The target was an SH3 domain-containing protein from Streptomyces.

Target sequence: MPRNRTRLAAAGLALVGAATMTGVAAGTAHAGASGFYVSLQPNSNVRTGPFVVARLLTNTGPTVDRFYMDGVCYLEGDRVTAGGYTTDIWYRGTVFDSASPATYRTAWVWGGNVNIGKDPSDSVDQC

Starting nanobody, numbered sequentially along the chain: DVQLQASGGGSVQAGGSLRLSCVASQNVSSFIMTGWYRQVPGSQRERVALIPGSTTFYAGSVEGRFTISRDNAKNSIYLQMNNLKPEDSAVYYCRAGSGPSYWGQGTQVTVSS

Computed backbone of the complex, before any changes:
Amino acid sequence: MPRNRTRLAAAGLALVGAATMTGVAAGTAHAGASGFYVSLQPNSNVRTGPFVVARLLTNTGPTVDRFYMDGVCYLEGDRVTAGGYTTDIWYRGTVFDSASPATYRTAWVWGGNVNIGKDPSDSVDQC
Amino acid sequence: DVQLQASGGGSVQAGGSLRLSCVASQNVSSFIMTGWYRQVPGSQRERVALIPGSTTFYAGSVEGRFTISRDNAKNSIYLQMNNLKPEDSAVYYCRAGSGPSYWGQGTQVTVSS
Repeated sequence: MPRNRTRLAAAGLALVGAATMTGVAAGTAHAGASGFYVSLQPNSNVRTGPFVVARLLTNTGPTVDRFYMDGVCYLEGDRVTAGGYTTDIWYRGTVFDSASPATYRTAWVWGGNVNIGKDPSDSVDQC
Repeated sequence: DVQLQASGGGSVQAGGSLRLSCVASQNVSSFIMTGWYRQVPGSQRERVALIPGSTTFYAGSVEGRFTISRDNAKNSIYLQMNNLKPEDSAVYYCRAGSGPSYWGQGTQVTVSS
């Protein structure tokens, strides 16, 4: 049954509608509708995947409020404990260096280093 | 939640200028990132200009020609677009967030050669 023809009535779907027209399951349209914006903690690894052995793309360095994520979704990855906090939630998005043109697309950051409140965030879709 | 209303689009000749405005339904100073994106039909939405934190980011194709600004007193985000080129023709969207993020409706910019 092609559920993409039911065209669920949701506020703001016009922006998401283009993404949902690709045949993604129409029951819960989560195709990055709003996304999320966050700052990242200093001294945080930015990786190619949601696990500690994933290749390092960059580190956010010592400066507070320098790196940000234009985020898409989260997954459960490696469970990490650091600074008295434990989570297996990792966030994916494009990471920006606000002090240079550097960007890191399809990047993953461990949830403990993402300034979004609780993990998983209620306002972020799972990938 | 948060509503963003974009305006100021229109048709101009190449070399012309437009100023886009985006009014938020709440304090824009509460957002850690605000900015403008654009999209041509059949393409992915691309970043144009952002204010992450206290600084600015511009796409290379618009640097030196576009200026983003924020007026906290008017809850508004602006994009001054100078020396417009046909390649700048797109639907322009404002976006803002702190955690959850929100999109305005688009405003069409059309630049004739």

Every structure and binding outcome here was predicted by computer, not measured.

## Mutant 1: P100G

We begin in the binder's CDR3, where P100G removed a proline resting against target S123. In simulations of the complex, this mutant was predicted to bind less favorably than its parent, the starting design. No reliable pose emerged, so we can only suppose that the ring's contact or stiffness helped in this setting.

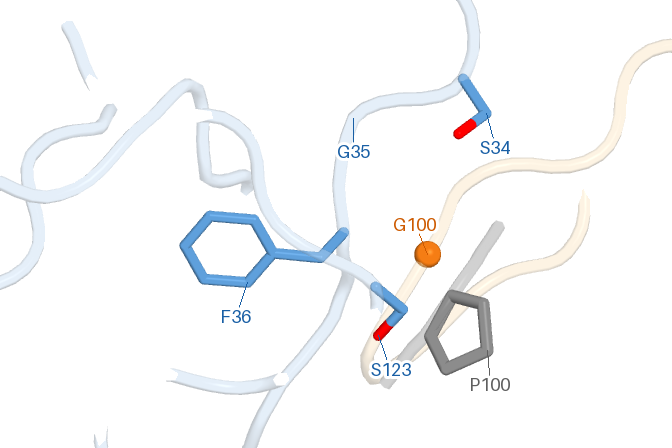
P100G near target S34, G35, F36 and S123, with the old side chain gray, the new one orange and target residues blue. Each close-up shows one of several predicted models, with close polar atoms joined by dashes; the text counts only contacts that most of the models share.

## Mutant 2: P52A

P52A replaced a CDR2 proline that lay against target Y68 and S98. With the parent as the baseline, it raised predicted affinity greatly and was carried forward. The alanine kept only Y68, but the binder shifted: its M33 gained target M69 and D70, and its L50 reached target Y37. Removing the ring probably let these neighbors settle closer.

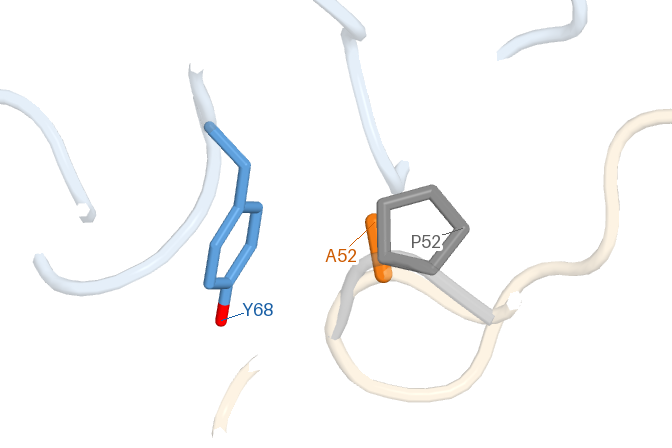
P52A beside target Y68.

## Mutant 3: G35Y and Y102R

G35Y enlarged a CDR1 glycine that grazed target Y37, while Y102R changed a CDR3 tyrosine with no steady partner. Grafting both onto the parent sharply loosened its predicted grip, leaving no trustworthy pose. The new tyrosine may have crowded the interface, though either mutation could have been responsible.

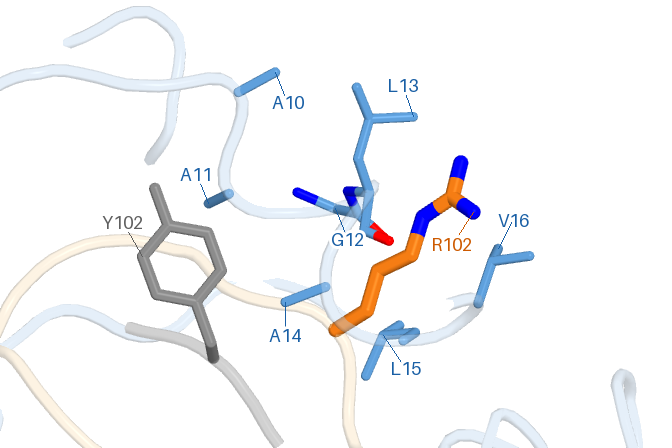
Y102R with target residues A10 through V16.

## Mutant 4: L50I and S98N

L50I altered a CDR2 leucine touching target Y37 and F96, and S98N a CDR3 serine that only brushed target Y37. In simulations, this mutant was predicted to bind more favorably, and it became the parent. I50 kept just F96, N98 stayed marginal, and binder S101 gained a backbone hydrogen bond with target G35. Isoleucine's different branching may have adjusted the fit, but we cannot separate the two mutations.

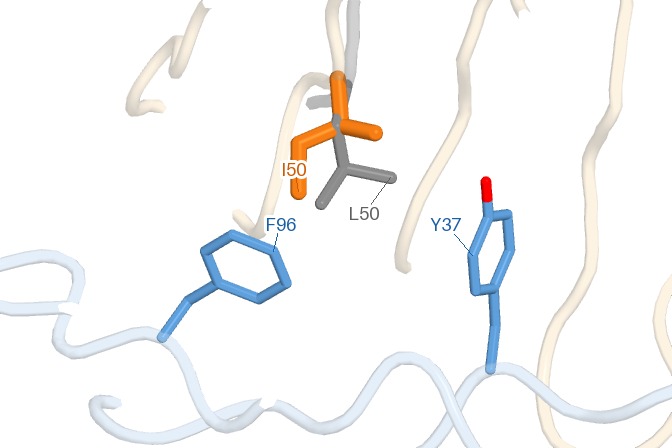
L50I with target Y37 and F96.

## Mutant 5: G53L and Y102R

G53L replaced a CDR2 glycine skimming target Y68, and Y102R a tyrosine that by now leaned on target G32 and A33. Relative to the parent, the pair lowered predicted affinity steeply. No convincing pose formed; lost glycine flexibility, the new charge, or both might explain it.

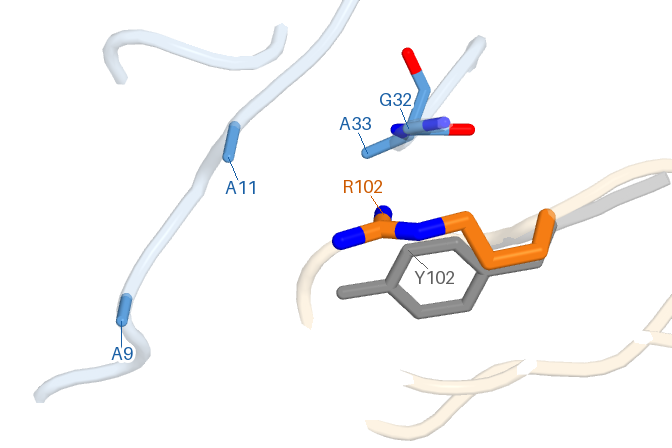
Y102R near target A9, A11, G32 and A33.

## Mutant 6: M33V and A96G

M33V shortened a CDR1 methionine spanning target Y37, Y68, M69, D70 and F96, while A96G trimmed a CDR3 alanine grazing target Y37. Adding them to the parent greatly weakened its computed grip. V33 reached only Y37 and Y68, binder I32 left target S39, and binder W103 lost its hydrogen bond to target S34. Valine probably lacked the necessary reach, although the glycine may also have slackened CDR3.

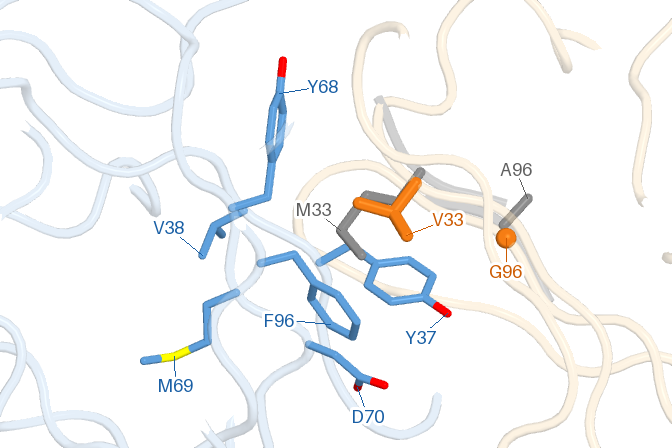
M33V and A96G among target Y37, V38, Y68, M69, D70 and F96.

## Mutant 7: Y102W

Y102W put a larger aromatic where the binder's tyrosine met target G32 and A33. From the simulations, the mutant was expected to bind about as favorably as the parent, which we kept. Tryptophan found no lasting contact, suggesting that the tyrosine's packing had contributed little.

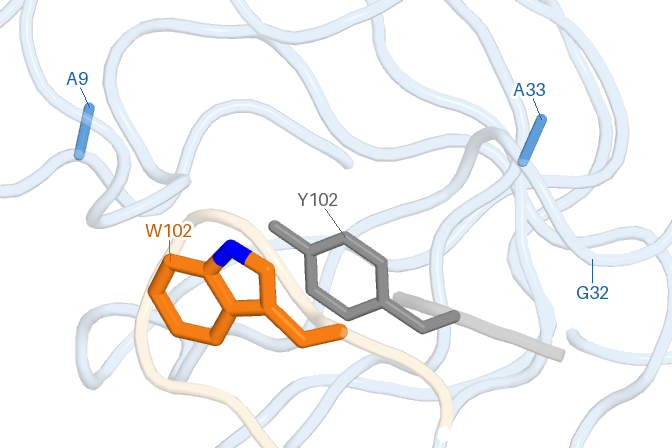
Y102W near target A9, G32 and A33.

## Mutant 8: S101N

S101N changed a CDR3 serine that hydrogen-bonded to the backbone of target S34 and G35 and nestled against F36 and Y37. Against the parent, it lowered predicted affinity. The pose moved, asparagine made only glancing contacts, and binder W103 lost its bond to target S34. Serine's small hydroxyl probably fitted along this backbone where a longer amide could not.

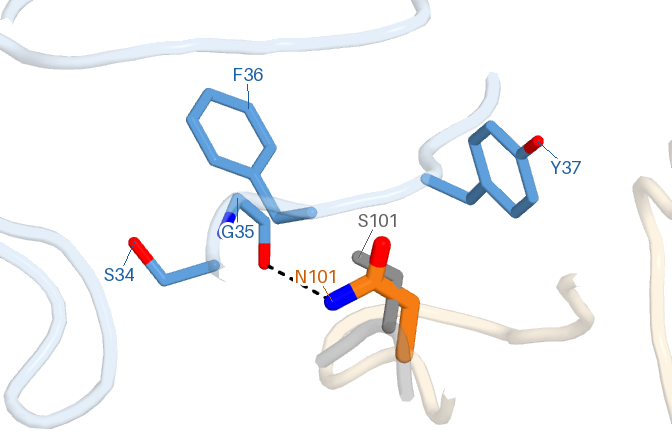
S101N alongside target S34, G35, F36 and Y37.

## Mutant 9: T34V

T34V swapped a hydroxyl for a methyl on a CDR1 residue that hardly met target Y37. Grafting it onto the parent improved the predicted grip, so it was carried forward. Valine remained peripheral, and binder S101 actually lost its backbone-to-backbone bond with target G35. The contacts did not explain this gain.

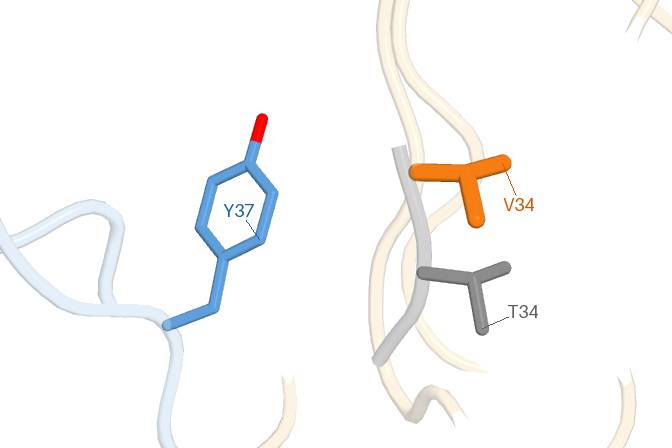
T34V near target Y37.

## Mutant 10: A52P

A52P restored the original proline where the binder's alanine rested on target Y68. In the modelled complex, this mutant bound less favorably than the parent. Yet proline touched both Y68 and F96, and binder S101 regained its bond with target G35. The ring's constraint on CDR2 perhaps cost more than those contacts returned.

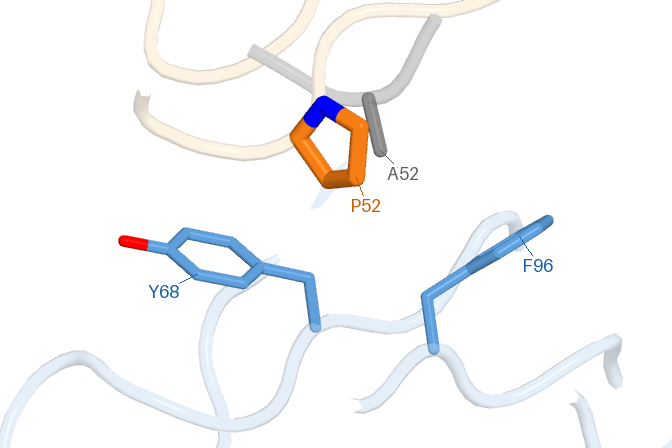
A52P with target Y68 and F96.

## Mutant 11: P100G

P100G again removed the binder proline lying against target S123, now in a parent carrying P52A, L50I, S98N and T34V. From that baseline it raised predicted affinity, giving us a new parent. The binder repositioned, with glycine lightly brushing target G35, F36, I116 and S123. Binder S101 recovered its backbone bond with target G35, while binder M33 left target D70. The same mutation had hurt earlier, so flexibility here apparently paid off only in the altered background.

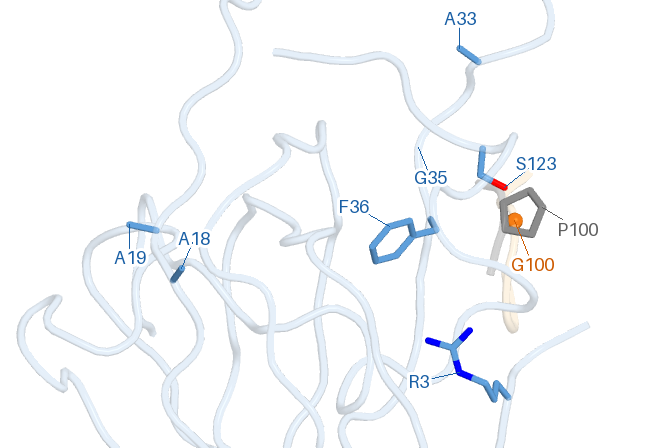
P100G with target residues including A33, G35, F36 and S123.

## Mutant 12: F57V

F57V shrank a CDR2 phenylalanine seated against target F96, S98 and P101. Introducing it into the parent loosened the predicted grip severely. No dependable pose remained, probably because valine could not cover a surface suited to a broad aromatic ring.

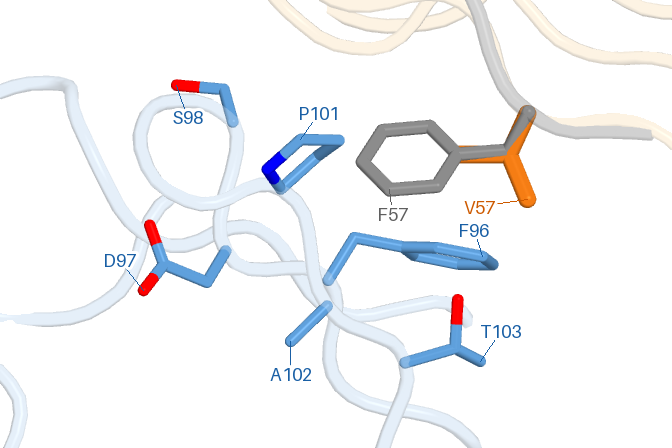
F57V facing target F96, S98, P101 and their neighbors.

## Mutant 13: G97Y

G97Y placed a large ring on a CDR3 glycine just within reach of target Y37. In simulations, the mutant was predicted to bind far less favorably than the parent, and its placement was uncertain. There may have been no room for the ring, or the loop may have needed glycine's backbone freedom.

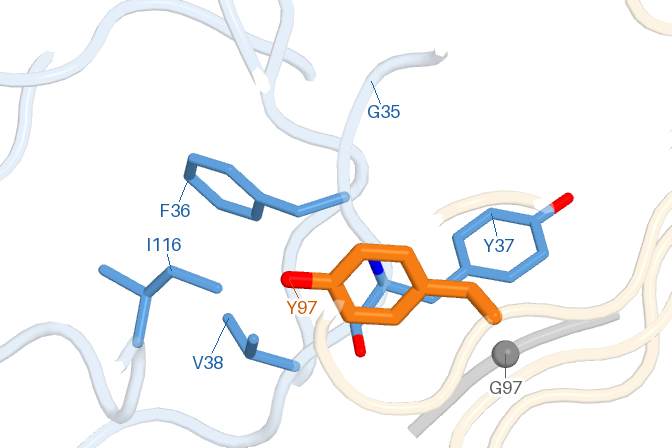
G97Y near target G35 through V38 and I116.

## Mutant 14: R95W

R95W replaced a CDR3 arginine that formed a salt bridge with target D70, lay against target Y37 and hydrogen-bonded to the backbone of target S34. Compared with the parent, it lowered computed affinity sharply. The pose was unresolved, but tryptophan has no charge to offer D70, a likely part of the loss.

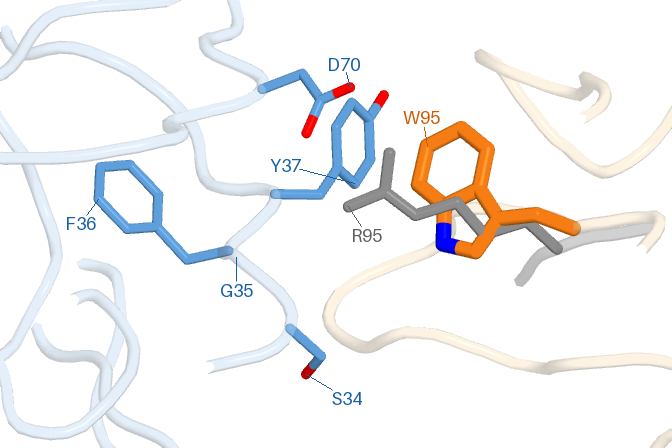
R95W with target S34 through Y37 and D70.

## Mutant 15: F57S

F57S put a small polar residue in place of the binder's ring against target F96, S98 and P101. Grafting it onto the parent greatly loosened the modelled grip, with no credible pose. As with valine, the likely cost was losing broad nonpolar packing.

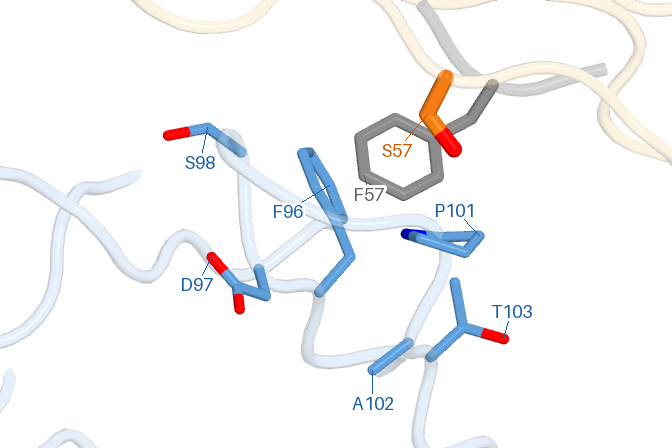
F57S opposite target F96, S98, P101 and nearby residues.

## Mutant 16: G53L

G53L, this time alone, replaced the binder glycine skimming target Y68. Its computed binding was much less favorable than the parent's. Leucine did settle against Y68, but the binder moved, separating its I32 from target S39, its M33 from target M69 and its S101 from target Y37. The added bulk seemingly levered other contacts apart.

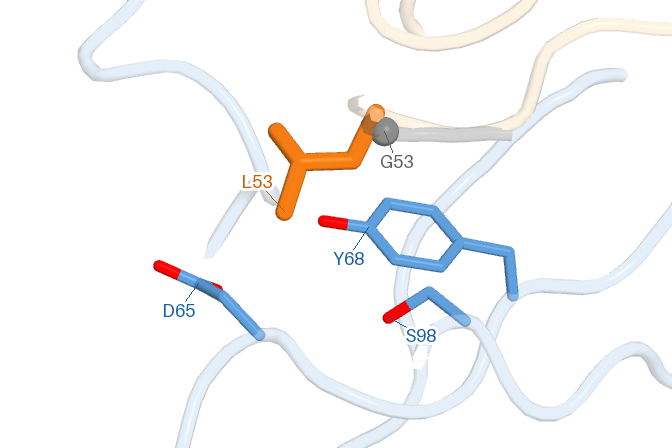
G53L near target D65, Y68 and S98.

## Mutant 17: F57L and R95Q

F57L changed the binder's ring against target F96, S98 and P101, while R95Q neutralized the arginine engaging target S34, Y37 and D70. With the parent as the baseline, they lowered predicted affinity steeply, and no reliable pose emerged. Losing either the aromatic surface or the salt bridge could plausibly account for this.

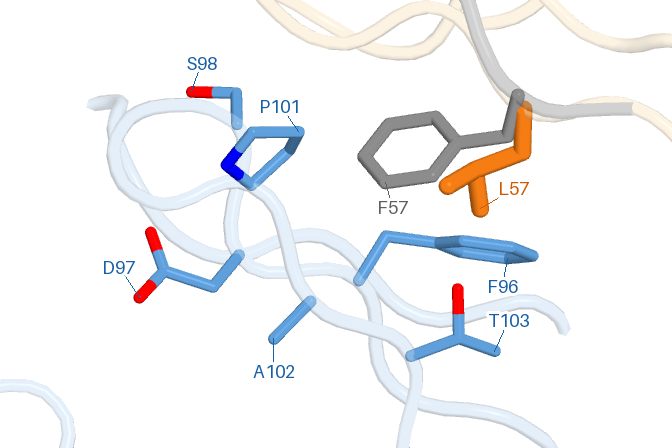
F57L beside target F96, S98, P101 and adjoining residues.

## What this target wants

The best design was mutant 11, which carried T34V, L50I, P52A, S98N and P100G and was predicted to bind far better than the start.

Final sequence: DVQLQASGGGSVQAGGSLRLSCVASQNVSSFIMVGWYRQVPGSQRERVAIIAGSTTFYAGSVEGRFTISRDNAKNSIYLQMNNLKPEDSAVYYCRAGNGGSYWGQGTQVTVSS

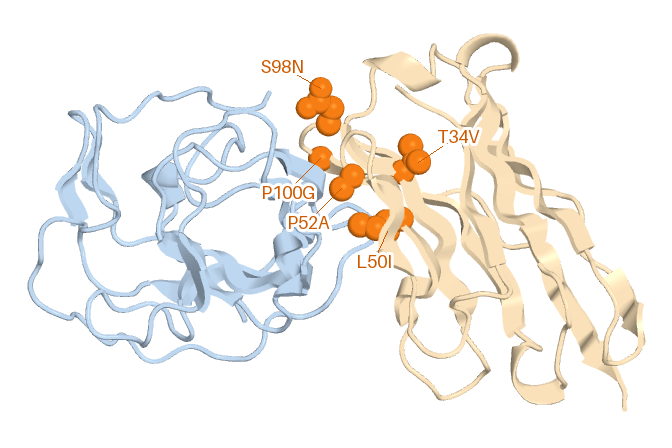
The whole final complex, with the target pale blue, the binder pale orange and side chains differing from the start as orange spheres.

So what should we take away? The predictions favored nonpolar cover for target Y37, Y68 and F96, supplied by the binder's long M33 and aromatic F57, with I32, I50 and a small A52 alongside. They also favored positive charge facing target D70, which formed salt bridges with binder R95 and framework R47 and a hydrogen bond with the binder's own Y37. Those framework residues were never varied, so their importance was inferred from contacts alone.

Along the target backbone from S34 to Y37, the predictions favored close hydrogen bonding through binder G99, a small S101 and W103. They also preferred valine at binder position 34, for no evident reason, and glycine at 100, though only after other mutations were in place.

They argued against bulk at binder G53 and G97, proline at 52, a longer side chain at 101, and giving up the ring at 57 or the arginine at 95. An extra local contact was no guarantee of better predicted binding; the fit of the whole interface seemed to matter more.